The nanobody in this series covers a mostly helical patch on an HTH dtxR-type domain-containing protein from Eubacteriales. Two stretches of the target chain form this surface, where leucines, an isoleucine and a tyrosine lie among charged side chains.

Target sequence: MEGLLLKIQESAENYLETILIISLRQEHVRSIDIVNELDFSKPSVSVAMKNLRLNGYIKMDSNGFITLTDAGRQIAETIYERHTLLSKWLTKLGVEPQIAAADACRIEHVISKESFEAIKKHTQNSISEQ

Starting nanobody: QVQLQESGGGLVQAGGSLRLSCAASGFTSKIYIDGWYRQAPGKEREFVAWIDGLGDTGYADSVKGRFTISRDNAKNTVYLQMNSLKPEDTAVYYCARRTLGSSSVGRYWGQGTQVTVSS

Predicted starting complex, target first:
């Protein structure tokens, strides 16, 4: 049960982060943009968008344009911060950038808030002089 | 005060290379995408390349395989390596950043740097 619930949460988090990322590149986000970004099937993306909308994480207007709700944005921004910080952290530790990015992607959904904040604090306390 | 400062432009022969730099300062948002755009005389500004905060990249068809965008996070600097330059690449090149976040959304431009490719 726990492993299945984590997979469902990771999938939802992946979609929400993807919507945020696409919205950085273009004014409007549509389901086809998500299909192309993730290389998932159209039916799978359609079902995911319906579930995210019904659970209050996105809105979809009459033109099919997708926007994040406050709740969806909070999740997407949290995952994005984890992704970028973990990738940079691993690279600084000497991990090859491509491997660091892939591992950050795996870690970002499962790491506890407590552990992430500790890593964040450690990276922010680096001293260039003294 | 946020700033984007381009450098590295100049005159180069066709087939040559240039590396443009864009130093970002004063930005507080952690959610952003950087890009290069260019504008030839009498034409509209056109997209060249983007790099997001995750390191993913995208390119205009006209530059794929010749140009490479990259970022040095420690220096908060974005680069455009331009190889196999053609006269049609002649333009003013602009660095741009788009930011998102709960407190601000914005699109910011540098002043531009001239690239001239002679035949």
């Amino acid at each position: 049960m726990e492993g299945l619930l984590l997979k469902i949460q990771e999938s939802a988090e992946n979609y929400l982060e993807t919507i945020l990322i696409i919205s950085l590149r273009q004014e409007h986000v549509r389901s086809i943009d998500i299909v192309n970004e993730l290389d998932f099937s159209k039916p799978s993306v359609s079902v995911a968008m319906k579930n995210l909308r019904l659970n209050g994480y996105i809105k979809m207007d009459s033109n099919g344009f997708i926007t994040l709700t406050d709740a969806g944005r909070q999740i997407a921004e949290t995952i994005y911060e984890r992704h970028t910080l973990l990738s940079k952290w691993l690279t600084k530790l000497g991990v090859e950038p491509q491997i660091a990015a892939a591992d950050a992607c795996r870690i970002e959904h499962v790491i506890s808030k407590e552990s992430f904040e500790a890593i964040k604090k450690h990276t922010q306390n680096s001293i260039s002089e003294q | 005060q946020v700033q984007l400062q381009e450098s590295g432009g100049g005159l180069v022969q066709a087939g040559g290379s240039l590396r443009l730099s864009c130093a970002a300062s004063g930005f507080t948002s952690k959610i952003y995408i950087d890009g290069w755009y260019r504008q030839a005389p009498g034409k509209e500004r056109e997209f060249v390349a983007w790099i997001d905060g995750l390191g993913d990249t995208g390119y205009a068809d006209s530059v794929k395989g010749r140009f490479t965008i990259s970022r040095d996070n420690a220096k908060n600097t974005v680069y455009l390596q331009m190889n196999s330059l053609k006269p049609e690449d002649t333009a003013v090149y602009y660095c741009a950043r788009r930011t998102l976040g709960s407190s601000s959304v914005g699109r910011y431009w540098g002043q531009g740097t001239q690239v001239t490719v002679s035949s």

All structures and binding effects here are model predictions, and experiments might show otherwise. Residues are numbered sequentially along each chain, with no antibody scheme. Each round makes one swap in the parent sequence, the best binder so far.

## Round 1: Y32→N

The binder's Y32, in CDR1, only grazes target L24, Y80 and K88. With asparagine there, predicted affinity falls sharply. No reliable binding pose emerges, and such light contacts hardly explain the loss. The ring may help shape the loop.

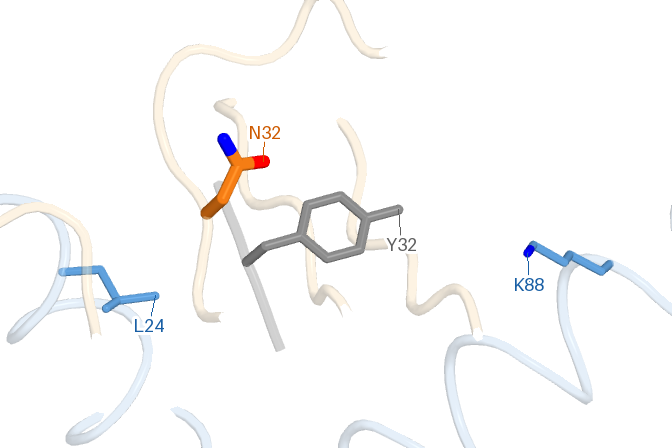
Y32→N near target L24 and K88, with the old side chain gray, the new one orange and target residues blue. Throughout, dashed lines are the polar contacts of just the one model drawn; the text follows the consensus of the predictions, so the two can differ.

## Round 2: W50→Q

In CDR2, W50 rests against target R25. The glutamine variant badly underperforms in silico and cannot be placed with confidence. Tryptophan offers arginine a broad aromatic face, which a small amide probably cannot replace.

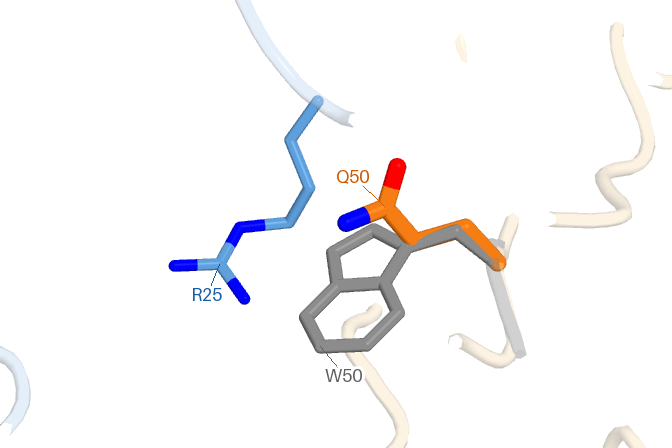
W50→Q overlaid on the parent's pose, beside target R25.

## Round 3: I31→V

I31 in CDR1 nestles among target L20, L24, E77 and Y80. Trimming it to valine is computed to be unfavorable. The new contacts are uncertain, but one carbon fewer may leave this largely nonpolar spot underfilled.

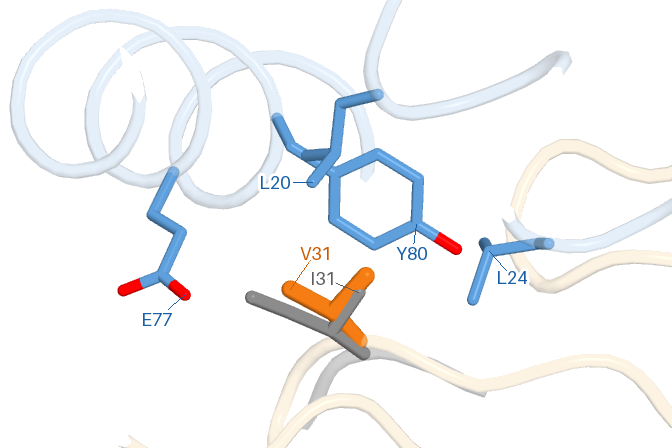
I31→V among target L20, L24, E77 and Y80.

## Round 4: L100→T

CDR3's L100 leans on target L24. Predicted affinity falls with threonine, and the binding geometry becomes unclear. The shorter side chain plausibly gives up a hydrophobic contact without gaining a polar partner in return.

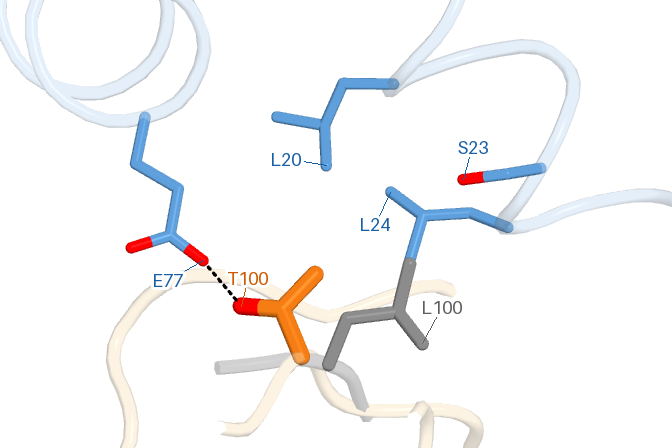
L100→T with target L20, S23, L24 and E77.

## Round 5: I31→H

Histidine now replaces the CDR1 isoleucine that meets target L20, L24, E77 and Y80. The swap is predicted to destabilize the complex severely, leaving no dependable pose. Together with valine, it suggests that both the size and the greasiness of isoleucine matter.

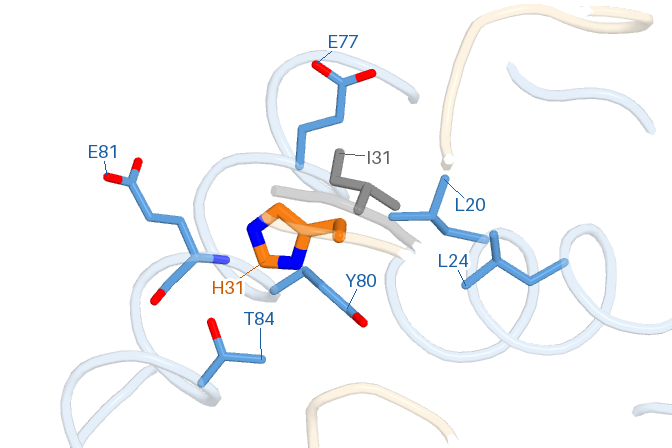
I31→H overlaid on the parent's pose, near target L20, L24, E77 and Y80.

## Round 6: L54→E

L54 in CDR2 lies against target I21, Y80, H83 and T84. Glutamate is computed to be highly unfavorable. Its placement is unresolved, but it would probably bring a negative charge into partly nonpolar surroundings, close to the target's acidic E17.

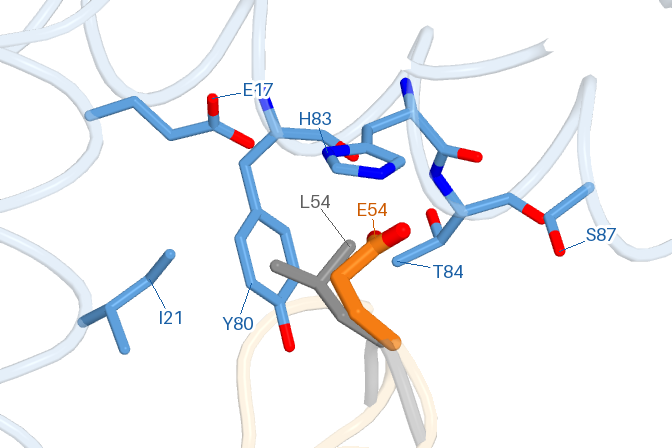
L54→E overlaid on the parent's pose, near target E17, I21, Y80, H83 and T84.

## Round 7: Y32→W

This swap enlarges the CDR1 ring that skims target L24, Y80 and K88. The variant underperforms in silico by a wide margin and has no convincing pose. Aromatic character alone seems insufficient, so the loop may depend on tyrosine's particular shape.

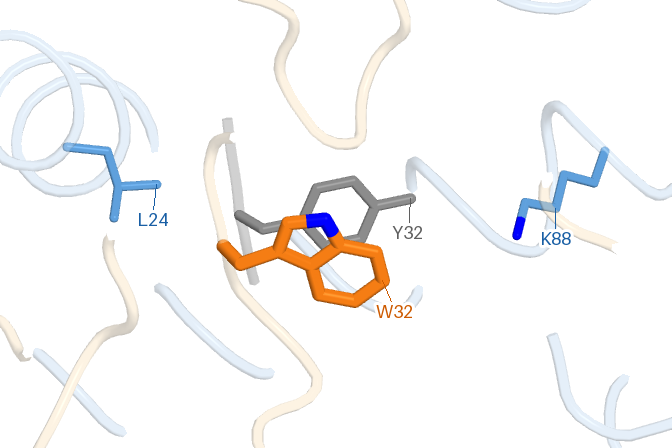
Y32→W beside target L24 and K88.

## Round 8: L54→Y

Tyrosine takes the place of the CDR2 leucine touching target I21, Y80, H83 and T84. Predicted affinity rises, and Y54 joins the parent sequence. It keeps all those neighbors and also reaches target E17, lying against it and forming a hydrogen bond. The ring likely preserves leucine's nonpolar contact, while the hydroxyl suits a carboxylate that glutamate would repel.

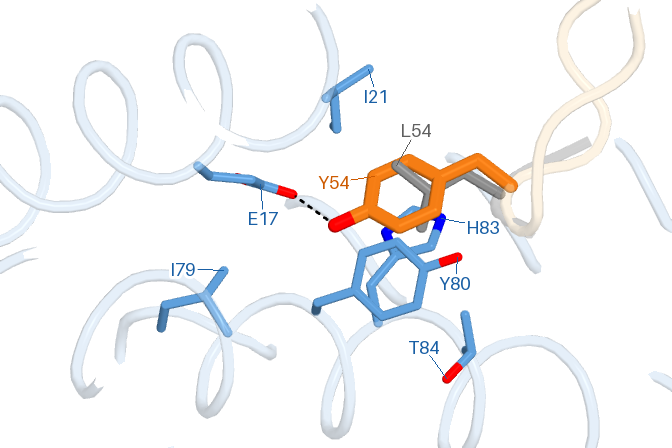
L54→Y among target E17, I21, Y80, H83 and T84.

## Round 9: Y54→H

The new Y54 bonds to target E17 and contacts I21, Y80, H83 and T84. Histidine is predicted to destabilize the complex greatly, so tyrosine stays. No trustworthy pose remains. A shorter, more polar ring may neither reach target E17 nor cover the surface as leucine and tyrosine do.

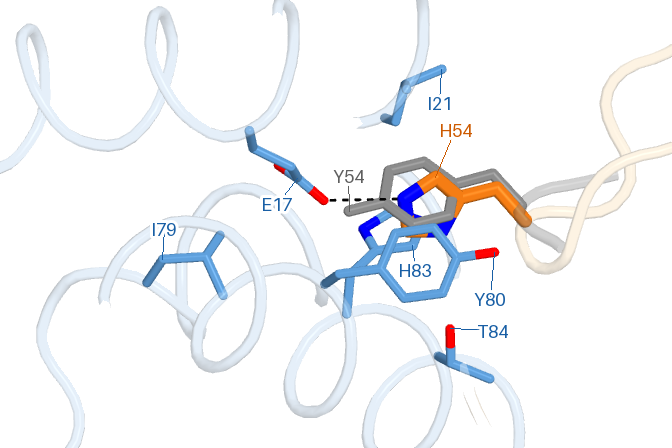
Y54→H with target E17, I21, Y80, H83 and T84.

## Round 10: R98→K

In the parent sequence, CDR3's R98 brushes the target from S23 through E27. Lysine leaves predicted affinity essentially unchanged and is not carried forward. It hydrogen-bonds to the backbone of target S23 and contacts L24, suggesting that either long, positive side chain can serve.

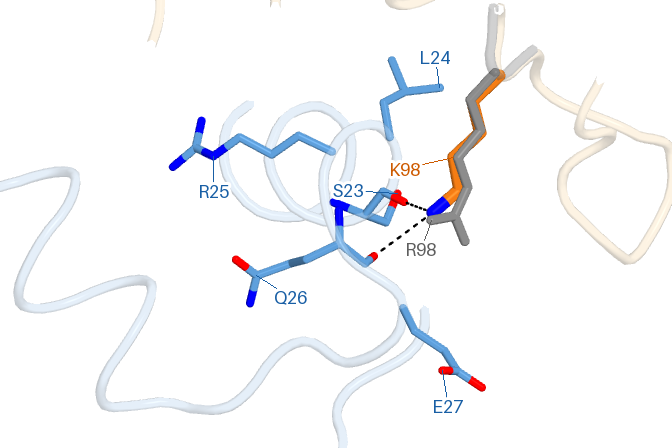
R98→K along target S23 through E27.

## Round 11: L100→Y

The binder's L100 now sits against target L20 and L24. Tyrosine sends predicted affinity steeply down, with no clear bound arrangement. Its long, rigid ring may be too bulky for this part of CDR3.

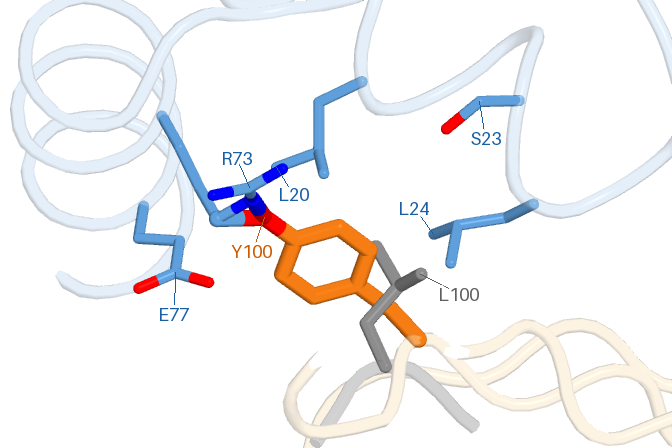
L100→Y near target L20, L24, R73 and E77.

## Round 12: G53→Q

G53 in CDR2 makes only glancing contact with target Y80 and T84. Adding a glutamine side chain is computed to be strongly unfavorable. The pose is uncertain, but glycine may permit a close approach or a backbone turn that glutamine hinders.

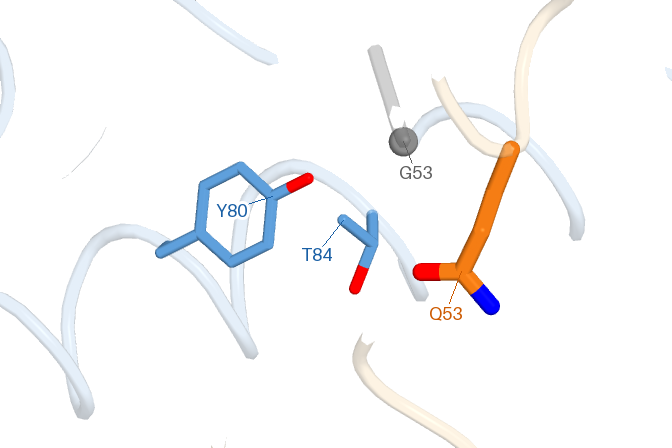
G53→Q beside target Y80 and T84.

## Round 13: G53→Y

The same glycine, at the edge of target Y80 and T84, becomes tyrosine. This variant heavily underperforms in silico and lacks a well-defined pose. An amide and an aromatic ring fare alike, which points to limited room or backbone strain.

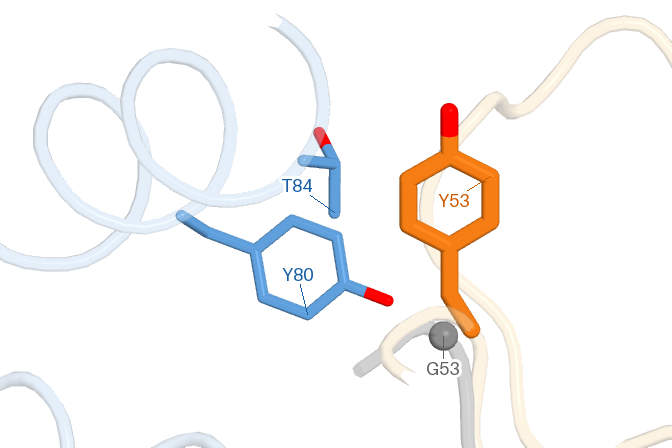
G53→Y overlaid on the parent's pose, beside target Y80 and T84.

## Round 14: R98→F

Phenylalanine replaces the CDR3 arginine lying loosely along target S23 through E27. Predicted affinity falls a long way, and the new contacts cannot be assigned. Since lysine is tolerated, positive charge or flexibility probably matters beside this polar stretch.

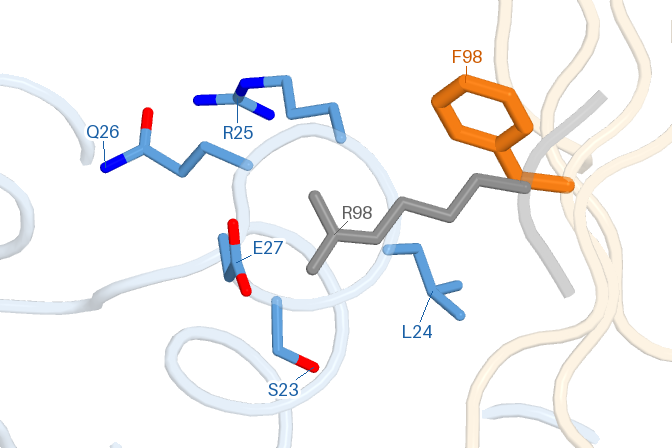
R98→F along target S23 through E27.

## Round 15: I33→T

I33 in CDR1 presses against target L24 and R25. Threonine outperforms it in silico and enters the parent sequence. T33 retains only the contact with target L24. CDR3 adjusts too: R98 settles against target R25 and Q26, while L100 leaves target L24 and meets R73. The smaller residue may let the loops seat better, though the contacts do not establish a cause.

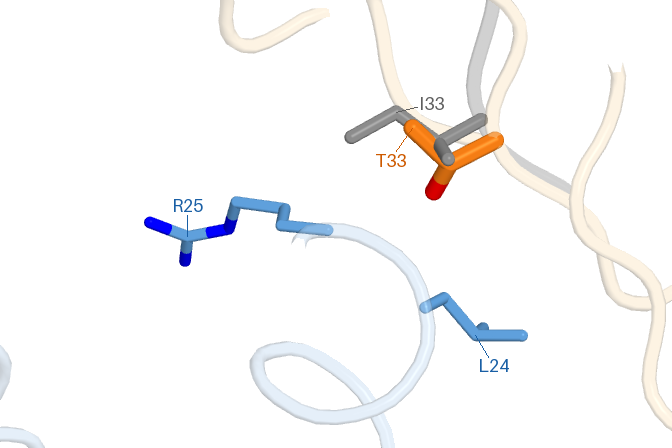
I33→T beside target L24 and R25.

## Round 16: L100→S

With T33 in place, the binder's L100 touches target L20, R73 and E77. Serine is predicted to stabilize the complex and is kept. It hydrogen-bonds to both R73 and E77 of the target. Elsewhere, binder R98 loses its contact with target R25, and binder S103 loses a backbone hydrogen bond to target R73.

A small hydroxyl seems to suit these charged neighbors. The similar threonine was tried when position 100 leaned on target L24, so its poorer result could reflect either that setting or its branched shape.

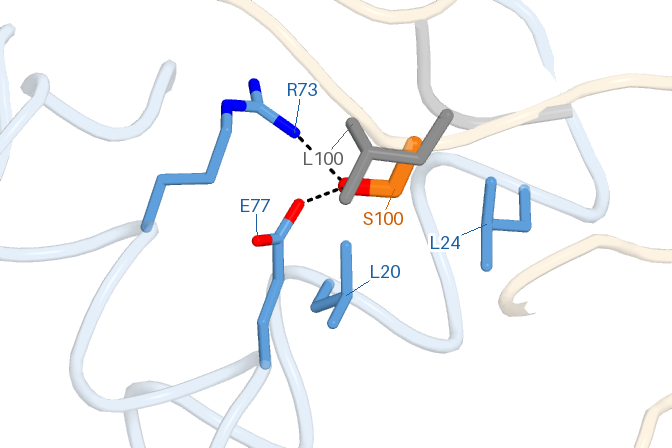
L100→S among target L20, L24, R73 and E77.

## Round 17: W50→Q

This swap returns in the updated parent sequence, where W50 still lies against target R25. Once again it is computed to be highly unfavorable, with no credible pose. The gains elsewhere apparently cannot make up for losing the indole ring.

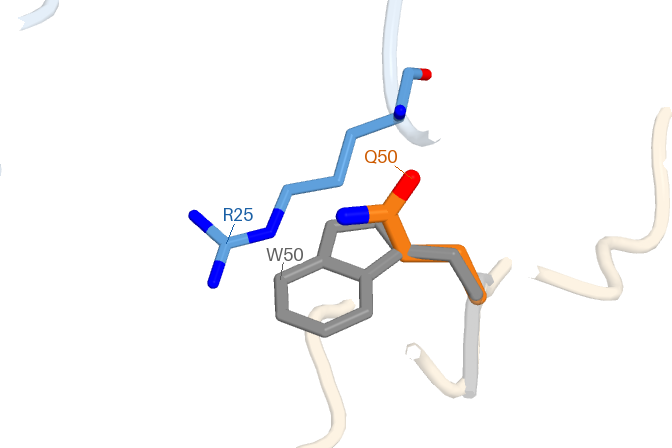
W50→Q overlaid on the updated parent's pose, beside target R25.

## Round 18: G53→P

The backbone of binder G53 now hydrogen-bonds to target Y80. Proline underperforms in silico, so glycine remains. P53 touches target I21, L24 and Y80, and binder T33 gains a hydrogen bond to the backbone of target L24. However, the bond to Y80 disappears, and binder Y54 loses contact with target T84. As with glutamine and tyrosine, a side chain here probably disturbs the fit of CDR2.

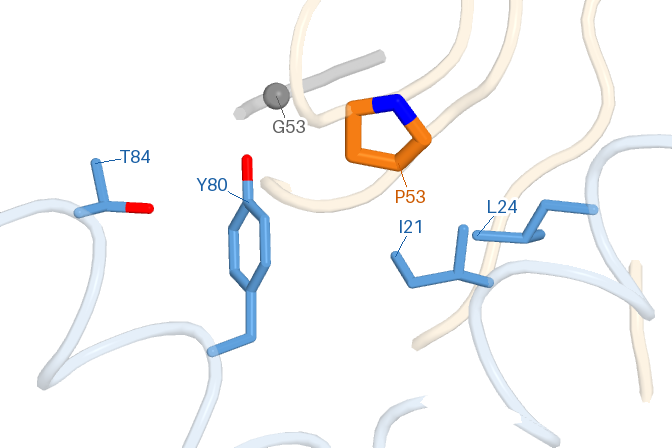
G53→P among target I21, L24, Y80 and T84.

## What this target wants

The best design in the series carries I33→T, L54→Y and L100→S. It far outperforms the starting nanobody in silico, and its interface is predicted with confidence.

Final nanobody: QVQLQESGGGLVQAGGSLRLSCAASGFTSKIYTDGWYRQAPGKEREFVAWIDGYGDTGYADSVKGRFTISRDNAKNTVYLQMNSLKPEDTAVYYCARRTSGSSSVGRYWGQGTQVTVSS

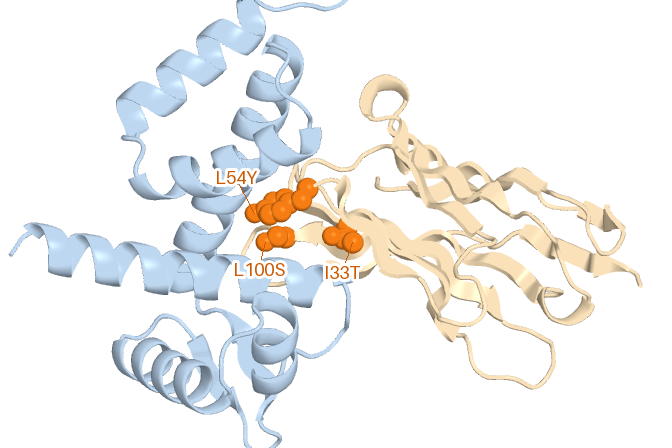
The final complex, with the target pale blue, the binder pale orange and the side chains from I33→T, L54→Y and L100→S as orange spheres.

The predictions favor a nonpolar center with well-placed polar partners around it. On the binder, that means isoleucine at 31 against target E77, Y80 and E81, tryptophan at 50 against target R25, and glycine at 53 with its backbone bonded to target Y80. Tyrosine at 54 covers the patch around target I21 and Y80 while reaching E17.

Small hydroxyl-bearing residues are favored at binder positions 33 and 100: threonine beside target L24 and, in that background, serine bonding to target R73 and E77. Binder position 98 accepts arginine or lysine, and 32 does best as tyrosine despite its sparse contacts. The final model also has salt bridges from binder D52 to target R25 and from binder R107 to target E27, though no swap tests them.

The predictions argue against adding a side chain at binder position 53, placing aromatic rings at 98 or 100, or putting glutamate or histidine at 54. They also disfavor glutamine at 50, asparagine or tryptophan at 32, and a smaller or more polar residue at 31.